Student: A tryptophan on one of the target's helices has binder side chains gathered all around it. What kind of site is this? The target is diacylglyceryl transferase from Alphaproteobacteria.

Target sequence: MALPVQNEFEEIDNPLDVVEHMAVQNKWVFDRNSENEINLAFQGQWGDYHLTVSWRDQIETLHLTCALELRVPANRRQEMQALLNLINEQLWIGHFEMWDQEGQIAYRYGLLLAAVEGASLEQCQSMIEIAVDACDRFYPACQYVIWAGKTAKDAAEAALFETAGTA

Starting minibinder, 76 residues: MRSRSRFRATAETAATIRSIARAFLENPDDFDDRLELLVDYWKDPQNPRVFRAFIRAVIRVSGDPDLRRRLLARAQ

Folding the sequences together gives this model.
């Protein structure tokens, strides 16, 4: 467990430095607000997505959250919880959750970097792209519940059939 | 990530917005209560461009001038 010497840990680049480098190169809107946190903003299909990428060195994990620009009214939150479970059944990577304090929906994902040299540019890019694509794919299901008043089952069917489109 | 204008809806996005608007109109249960929730949502929509597109689709799909008036009056 102590086979990597202390100097090697001190020389391992913070994986958020890779994310920041990528953000600079791609001219993304970002704010590196600490050594262990960077906030990004992206235009997706349905509006702006706000990502927070955090580095937890104790567990060697990059943690990404992506908050959707949606507010879930209190009387729709139970149905939204049911919808998110159905959505998460369709996801191999990450998951959606609702933060009860504000009725906000967020995507979450953790990339474990244990026993590796850090995150590659491609891993960081893939992590962010997968999050944005999931938000693009499932945002309409949330709108069916919140705005149209559909049940979770009907909203998932409408959004999944609309996304698969031709089935 | 792709930079994209929020003012340009794709054909797919527009079709989805119309489908959501139709679903709102076709659901008879608690319609007045659900309409009030939309009006309340209009005060702080968090995604005003998409929400406004949805409201325009509701008005257009319904073809009901009274619904249009109610939505516009309550959005003040």
């Amino acid at each position: 467990m102590a086979l990597p010497v202390q100097n090697e840990f001190e020389e391992i680049d913070n994986p958020l430095d890779v994310v920041e480098h990528m953000a600079v190169q791609n001219k993304w809107v970002f704010d590196r607000n600490s050594e262990n946190e960077i906030n990004l903003a992206f235009q997706g299909q349905w509006g702006d997505y706000h990502l927070t990428v955090s580095w937890r060195d104790q567990i060697e994990t990059l943690h990404l959250t992506c908050a959707l620009e949606l507010r879930v009214p209190a009387n729709r939150r139970q149905e939204m919880q049911a919808l998110l479970n159905l959505i998460n059944e369709q996801l191999w990577i990450g998951h959606f959750e609702m933060w009860d304090q504000e009725g906000q929906i967020a995507y979450r994902y953790g990339l474990l970097l244990a026993a590796v040299e850090g995150a590659s540019l491609e891993q960081c890019q893939s992590m962010i792209e997968i999050a944005v694509d999931a938000c693009d794919r499932f945002y309409p299901a949330c709108q069916y519940v919140i705005w149209a008043g559909k049940t979770a089952k009907d909203a998932a069917e409408a959004a999944l059939f609309e996304t698969a489109g031709t089935a | 990530m792709r930079s994209r204008s929020r003012f340009r809806a794709t054909a797919e996005t527009a079709a989805t917005i119309r489908s959501i608007a139709r679903a709102f109109l076709e659901n008879p249960d608690d319609f007045d209560d659900r309409l009030e929730l939309l009006v309340d949502y209009w005060k702080d929509p968090q995604n005003p461009r998409v929400f406004r597109a949805f409201i325009r689709a509701v008005i257009r799909v319904s073809g009901d001038p009274d619904l249009r008036r109610r939505l516009l009056a309550r959005a003040q």

Tutor: That is the target's Trp147, met by Leu38, Tyr41, Val50, Phe51 and Phe54 from binder helices 2 and 3. Helix 1 runs from another target tryptophan, Trp46 in a loop, across the target's Gln143 and Tyr144. All structures and outcomes here come from a computed model and its interface score, with nothing measured experimentally. Each step alters the parent sequence, meaning the best binder so far.

Student: What comes of Arg6→Tyr, Ile20→Val and Phe54→Met?

Tutor: Predicted binding is much weaker. In the parent sequence, loop residue Arg6 grazes target Gln43, Ile20 in helix 1 rests on target Gln143 and Tyr144, and Phe54 meets target Trp147. The variant cannot be placed reliably, so its contacts are unknown and no single substitution can be blamed.

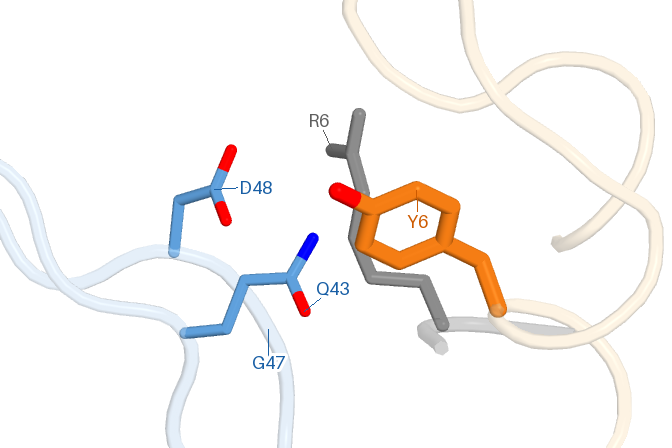
Arg6→Tyr is overlaid on the parent pose, with the old side chain gray, the new one orange, and target Gln43, Gly47 and Asp48 blue. Dashes in these pictures mark polar contacts in a single prediction; some don't hold up in repeat predictions, and the text doesn't count them.

Student: How about Ser19→His, Ala23→Glu and Arg34→Met?

Tutor: That design is far inferior by the score. On helix 1, Ser19 originally skims target Tyr144 and Glu162, while Ala23 sits against target Tyr144 and Lys150. Arg34 in helix 2 brushes target Ala148 and Gly149. Larger side chains might crowd helix 1, but there is no dependable pose to check.

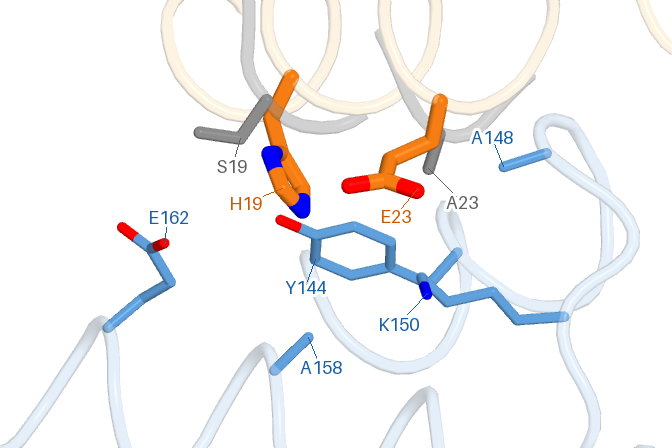
Ser19→His and Ala23→Glu are superimposed on the parent pose near target Tyr144, Lys150 and Glu162.

Student: And Arg4→Tyr with Phe54→His?

Tutor: The modelled interface deteriorates sharply, leaving the binder's position uncertain. Loop residue Arg4 has only marginal contact with target Gln43 and Gly44, whereas Phe54 lies against target Trp147. A polar histidine may suit that tryptophan poorly, though this step does not separate the substitutions.

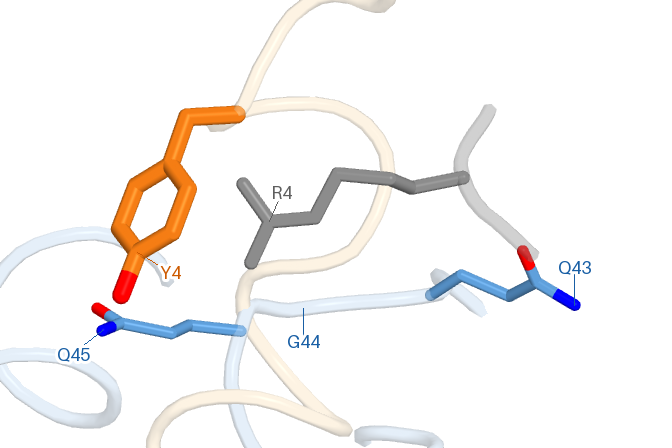
Arg4→Tyr is laid onto the parent pose beside target Gln43, Gly44 and Gln45.

Student: What do Met1→Tyr and Phe51→Glu do?

Tutor: They are predicted to weaken binding greatly. Beforehand, the terminal Met1 touches target Phe42, Ile128 and Glu129, and Phe51 contacts target Trp147. No trustworthy arrangement emerges afterwards. Burying a carboxylate is generally costly, which could be part of the reason.

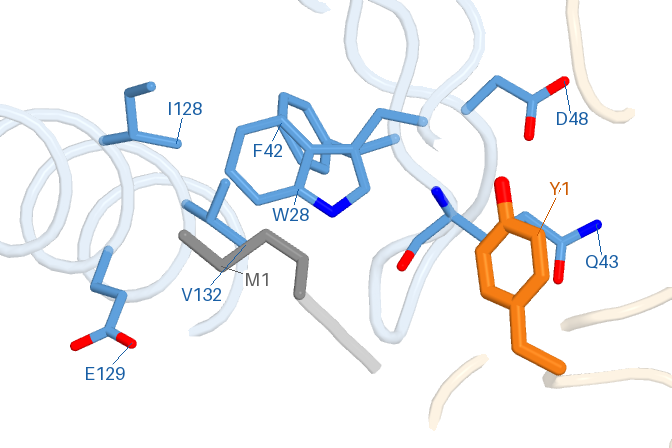
Met1→Tyr is overlaid on the parent pose near target Phe42, Ile128 and Glu129.

Student: What about Arg2→Lys, Phe24→Leu and Arg34→Tyr?

Tutor: This is a much poorer predicted binder. In the parent sequence, Arg2 in the opening loop has no stable partner, Phe24 in helix 1 covers target Ala148, and Arg34 just reaches target Ala148 and Gly149. With no convincing placement for the variant, the cause stays open.

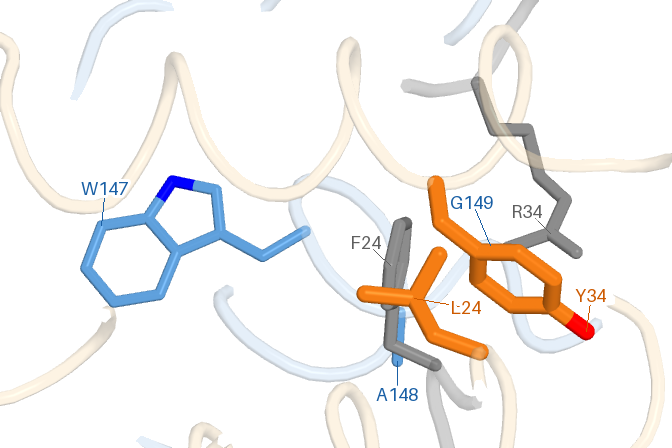
Phe24→Leu and Arg34→Tyr are set on the parent pose by target Trp147, Ala148 and Gly149.

Student: Suppose the step is Met1→Gln, Arg4→Ser and Phe24→Tyr?

Tutor: Predicted binding is again far weaker, so the starting design remains the parent sequence. Met1, by target Phe42 and Ile128, and Phe24, on target Ala148, both become more polar, while Arg4 has little contact to lose. Polarity may matter, but the new complex is too uncertain to tell.

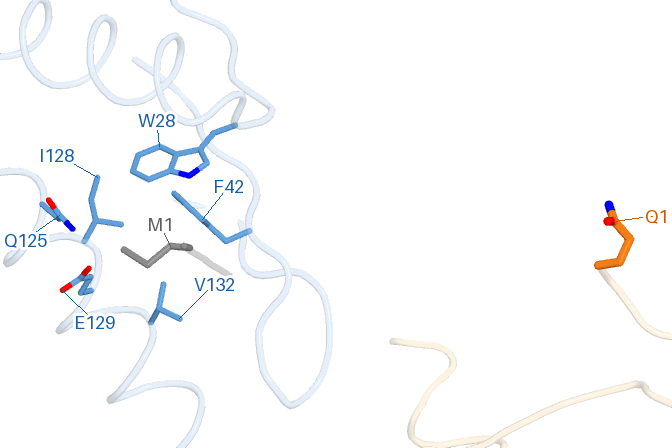
Met1→Gln is superimposed on the parent pose among target Phe42, Ile128 and Glu129.

Student: How do Thr13→Asn and Ile17→Leu fare?

Tutor: The modelled interface improves, and this becomes the parent sequence. Both helix 1 positions lean on target Trp46 before and after. Thr13 hydrogen-bonds to target Gln45, and Asn13 bonds to that residue's backbone. Elsewhere, binder Val50 trades target Trp147 for Tyr139, and binder Asn47 loses its hydrogen bonds to target Tyr139 and the Trp46 backbone. Leucine may fit the tryptophan's flat ring better, but the contacts do not clearly explain the gain.

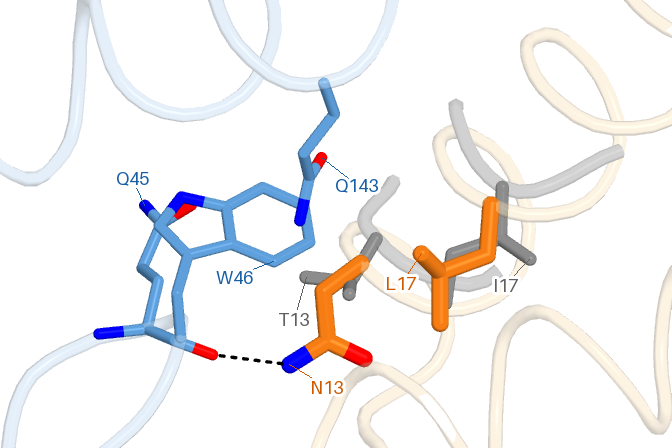
Thr13→Asn and Ile17→Leu appear with target Gln45, Trp46 and Gln143.

Student: What does Tyr41→Phe do by itself?

Tutor: It is inferior by the score and is dropped. Tyr41 in helix 2 hydrogen-bonds to the backbone of target Arg71 and presses against Arg71 and Trp147. Phenylalanine lacks the hydroxyl and only grazes both, suggesting that the bond holds the ring in place. A new hydrogen bond from binder Asn27 to the target's Ala148 backbone does not compensate.

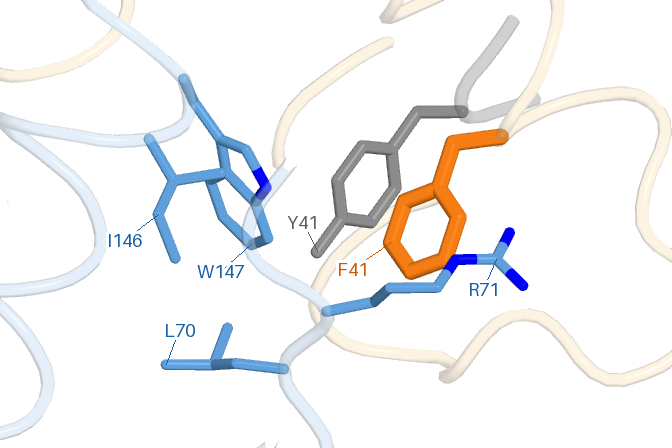
Tyr41→Phe is shown beside target Leu70, Arg71, Ile146 and Trp147.

Student: And Arg2→Tyr with Ile20→Leu?

Tutor: The pair is predicted to weaken binding substantially. Tyr2 finds target Val29 and Phe30, where arginine has no lasting contact, and Leu20 keeps isoleucine's target partners, Gln143 and Tyr144. Those contacts leave the loss unexplained.

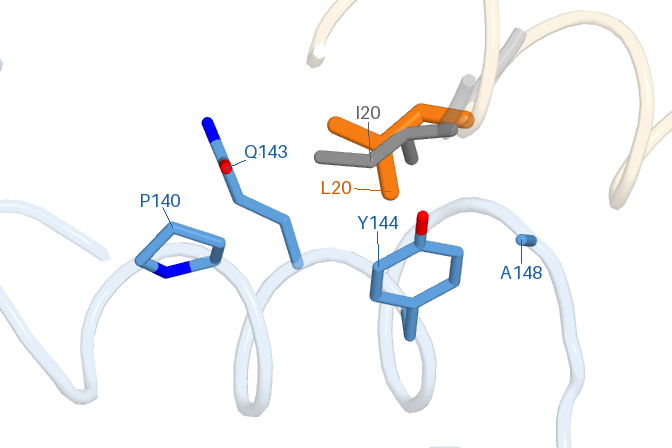
Ile20→Leu is drawn with target Pro140, Gln143, Tyr144 and Ala148.

Student: What follows from Asn13→Thr, Ile20→Val and Leu37→Asn?

Tutor: The result is a better predicted binder, and all three carry forward. The restored Thr13 touches target Gln45 and Trp46 without asparagine's backbone bond. Val20 stays on target Gln143 and Tyr144. In helix 2, Leu37's contact with target Pro73 gives way to Asn37 brushing target Asn75.

Binder Tyr41 now reaches target Pro73, the backbone of binder Asp44 bonds to target Arg71, and binder Gln46 meets target Glu69, although binder Val50 leaves target Tyr139. The binder may be settling closer to that target loop, but the credit belongs to the set. Val20 also appears in the unsuccessful first step, so a failed combination need not condemn each member.

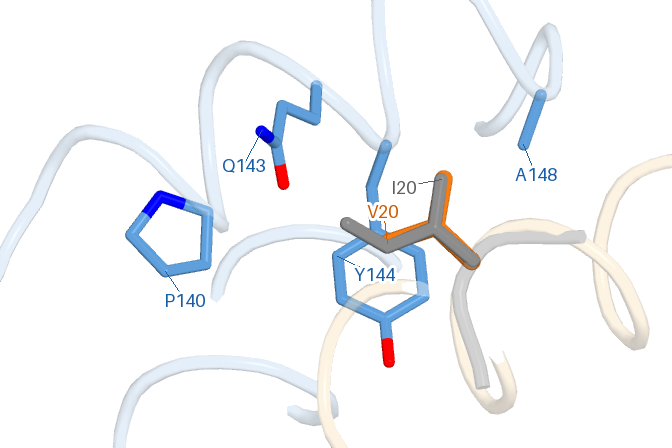
Ile20→Val is seen against target Pro140, Gln143, Tyr144 and Ala148.

Student: What happens with Ala23→Leu?

Tutor: The modelled interface deteriorates severely. Leucine contacts the same target residues as alanine, Tyr144 and Lys150, so its bulk brings no new partner. I infer that helix 1 has little room to spare here.

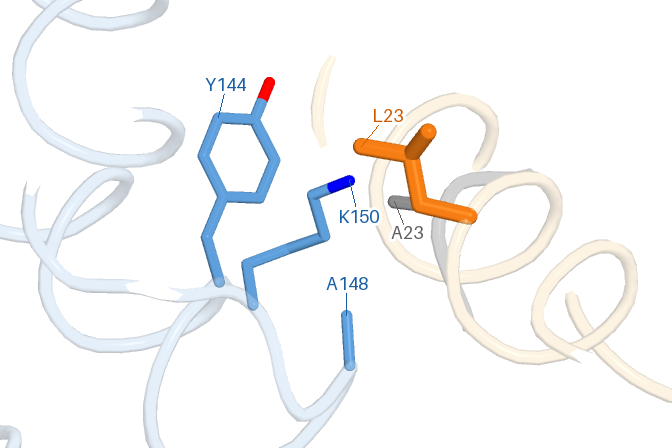
Ala23→Leu is pictured with target Tyr144, Ala148 and Lys150.

Student: How about Asp40→Tyr and Phe54→Leu?

Tutor: Together they are far inferior by the score. Asp40 in helix 2 hardly reaches target Arg71, while Tyr40 hydrogen-bonds to it and lies against it and target Pro73. Binder Asn37 also gains Pro73. Leu54 still touches target Trp147, but without an aromatic ring. That loss might outweigh the added contacts, though Tyr40 could itself be harmful.

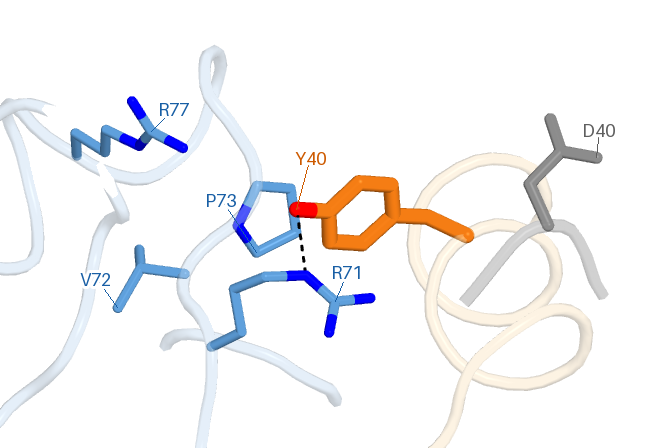
Asp40→Tyr is displayed near target Arg71, Val72, Pro73 and Arg77.

Student: And Met1→Gln, Ser5→Pro and Asn27→Leu?

Tutor: Predicted binding is much weaker. The original loop residues make only glancing contacts: Met1 with target Val29, Ser5 with target Asp48 and Glu69, and Asn27 with target Ala148 and Gly149. The variant has no reliable docking, and such light contacts do not explain why.

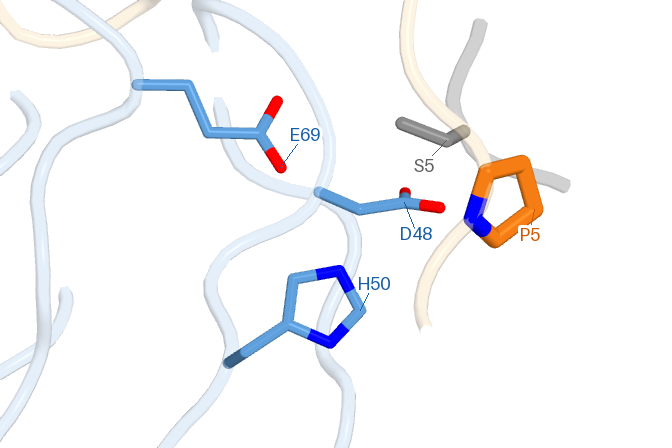
Ser5→Pro is laid onto the parent pose near target Asp48, His50 and Glu69.

Student: What is the effect of Arg2→Lys, Arg34→Glu and Tyr41→Glu?

Tutor: They make a far poorer predicted binder, with no settled placement. Arg2 and Arg34 merely skim target Val29 and Ala148, respectively. Tyr41, however, bonds to the target's Arg71 backbone and nestles among Arg71, Pro73, Ile146 and Trp147. Losing it is a plausible cause, since even phenylalanine falls short there.

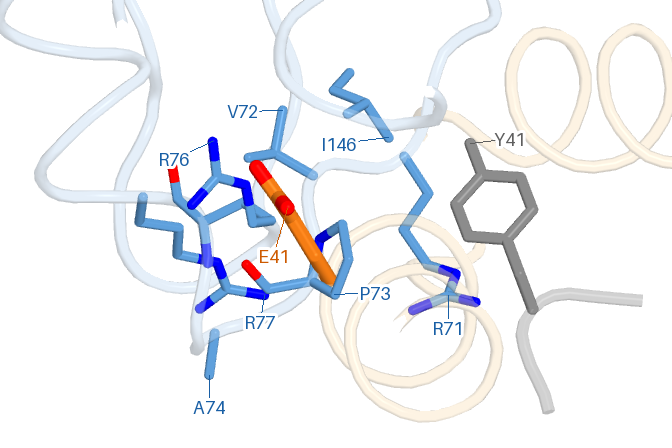
Tyr41→Glu is overlaid on the parent pose by target Arg71, Pro73 and Ile146.

Student: Where do Phe7→Ala and Ala23→Ser lead?

Tutor: They are predicted to weaken binding greatly. Phe7, in the opening loop, rests on target Gln45 and Trp46, and alanine keeps no consistent contact. Ser23 retains alanine's contact with target Tyr144 and now hydrogen-bonds to target Lys150. Uncovering Trp46 or putting a hydroxyl in a snug spot could each contribute.

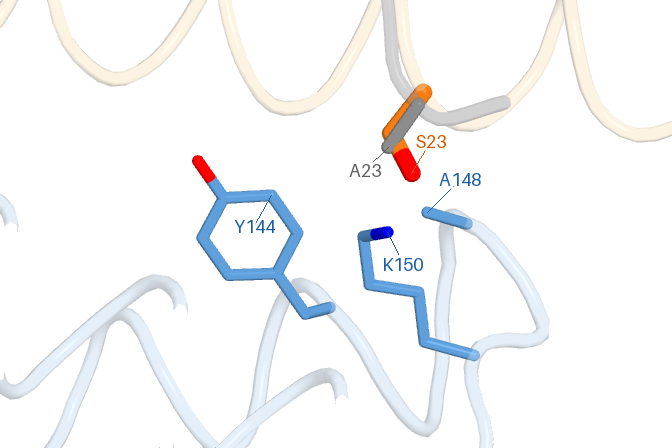
Ala23→Ser appears beside target Tyr144, Ala148 and Lys150.

Student: What about Phe54→Ile alone?

Tutor: The modelled interface deteriorates steeply, so Phe54 stays. Isoleucine still touches target Trp147, binder Phe24 joins it there, and binder Arg34 bonds to that tryptophan's backbone. However, binder Asp44 loses its backbone bond to target Arg71, and binder Gln46 leaves target Glu69 and Arg71. Replacing a flat ring with a branched side chain seems to shift the binder away from that loop.

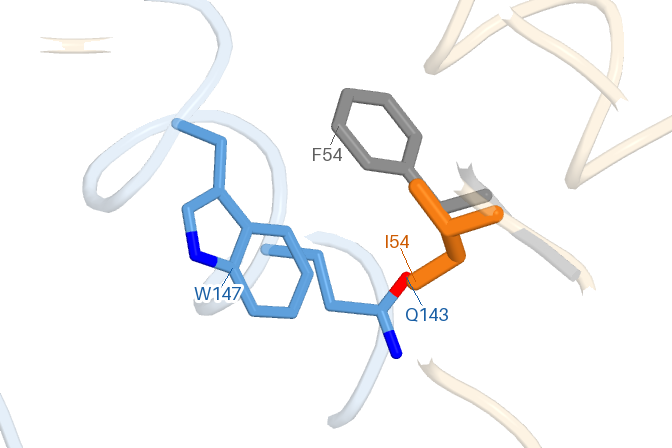
Phe54→Ile is shown with target Gln143 and Trp147.

Student: And Val50→Leu?

Tutor: Predicted binding is stronger, and the substitution is kept. Val50 in helix 3 touches target Trp46 and Trp147. Leucine holds both and adds target Tyr139, so its extra reach probably fills the space among these aromatic rings more fully. Binder Arg6 also gains contact with target Asp48, and binder Asn47 hydrogen-bonds to target Glu69.

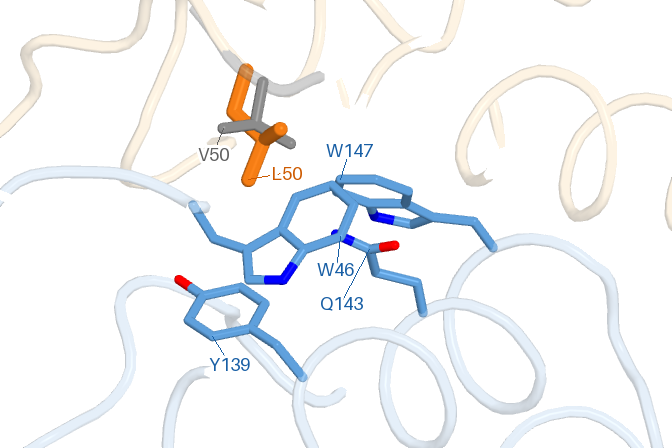
Val50→Leu is drawn among target Trp46, Tyr139, Gln143 and Trp147.

Student: Which design is best overall?

Tutor: The one from that step, which is far superior to the start by the score and has a confidently predicted interface. It carries Ile17→Leu, Ile20→Val, Leu37→Asn and Val50→Leu.

Final sequence: MRSRSRFRATAETAATLRSVARAFLENPDDFDDRLENLVDYWKDPQNPRLFRAFIRAVIRVSGDPDLRRRLLARAQ

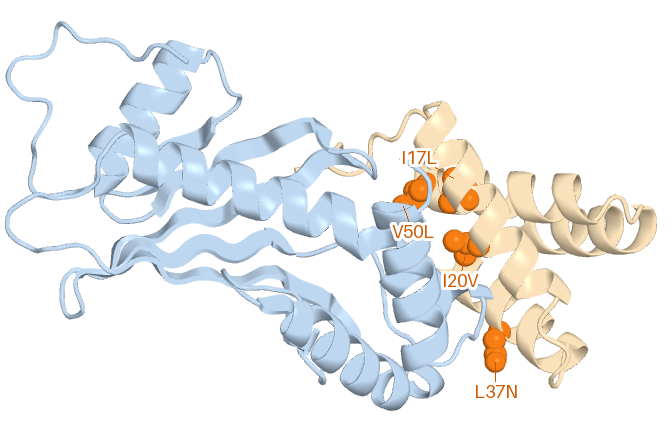
The whole final complex shows the target in pale blue and the binder in pale orange, with side chains that differ from the start as orange spheres.

Student: So what does this target want from a binder?

Tutor: The predictions favor hydrophobic cover for its Trp46 and Trp147. Binder Phe7, Thr13, Thr16 and Leu17 surround the former, binder Leu38, Tyr41, Phe51 and Phe54 surround the latter, and Leu50 bridges them. Single substitutions give the firmest preferences: leucine over valine at binder position 50, tyrosine with its hydroxyl at 41, phenylalanine over isoleucine at 54, and small alanine over leucine at 23. Leu17, Val20 and Asn37 have support only in combination.

Around that core, the favored model has polar links: binder Arg6 forms a salt bridge with target Asp48, while binder Ser19, Asn27, Asp44 and Asn47 hydrogen-bond to target Glu162, the Ala148 and Gly149 backbone, Arg71 and Glu69, respectively.

The predictions argue against bulk at binder position 23, replacing Tyr41 or Phe54 and, less certainly, putting charge against target Trp147. They favor a close fit around the tryptophans over simply adding contacts at the rim.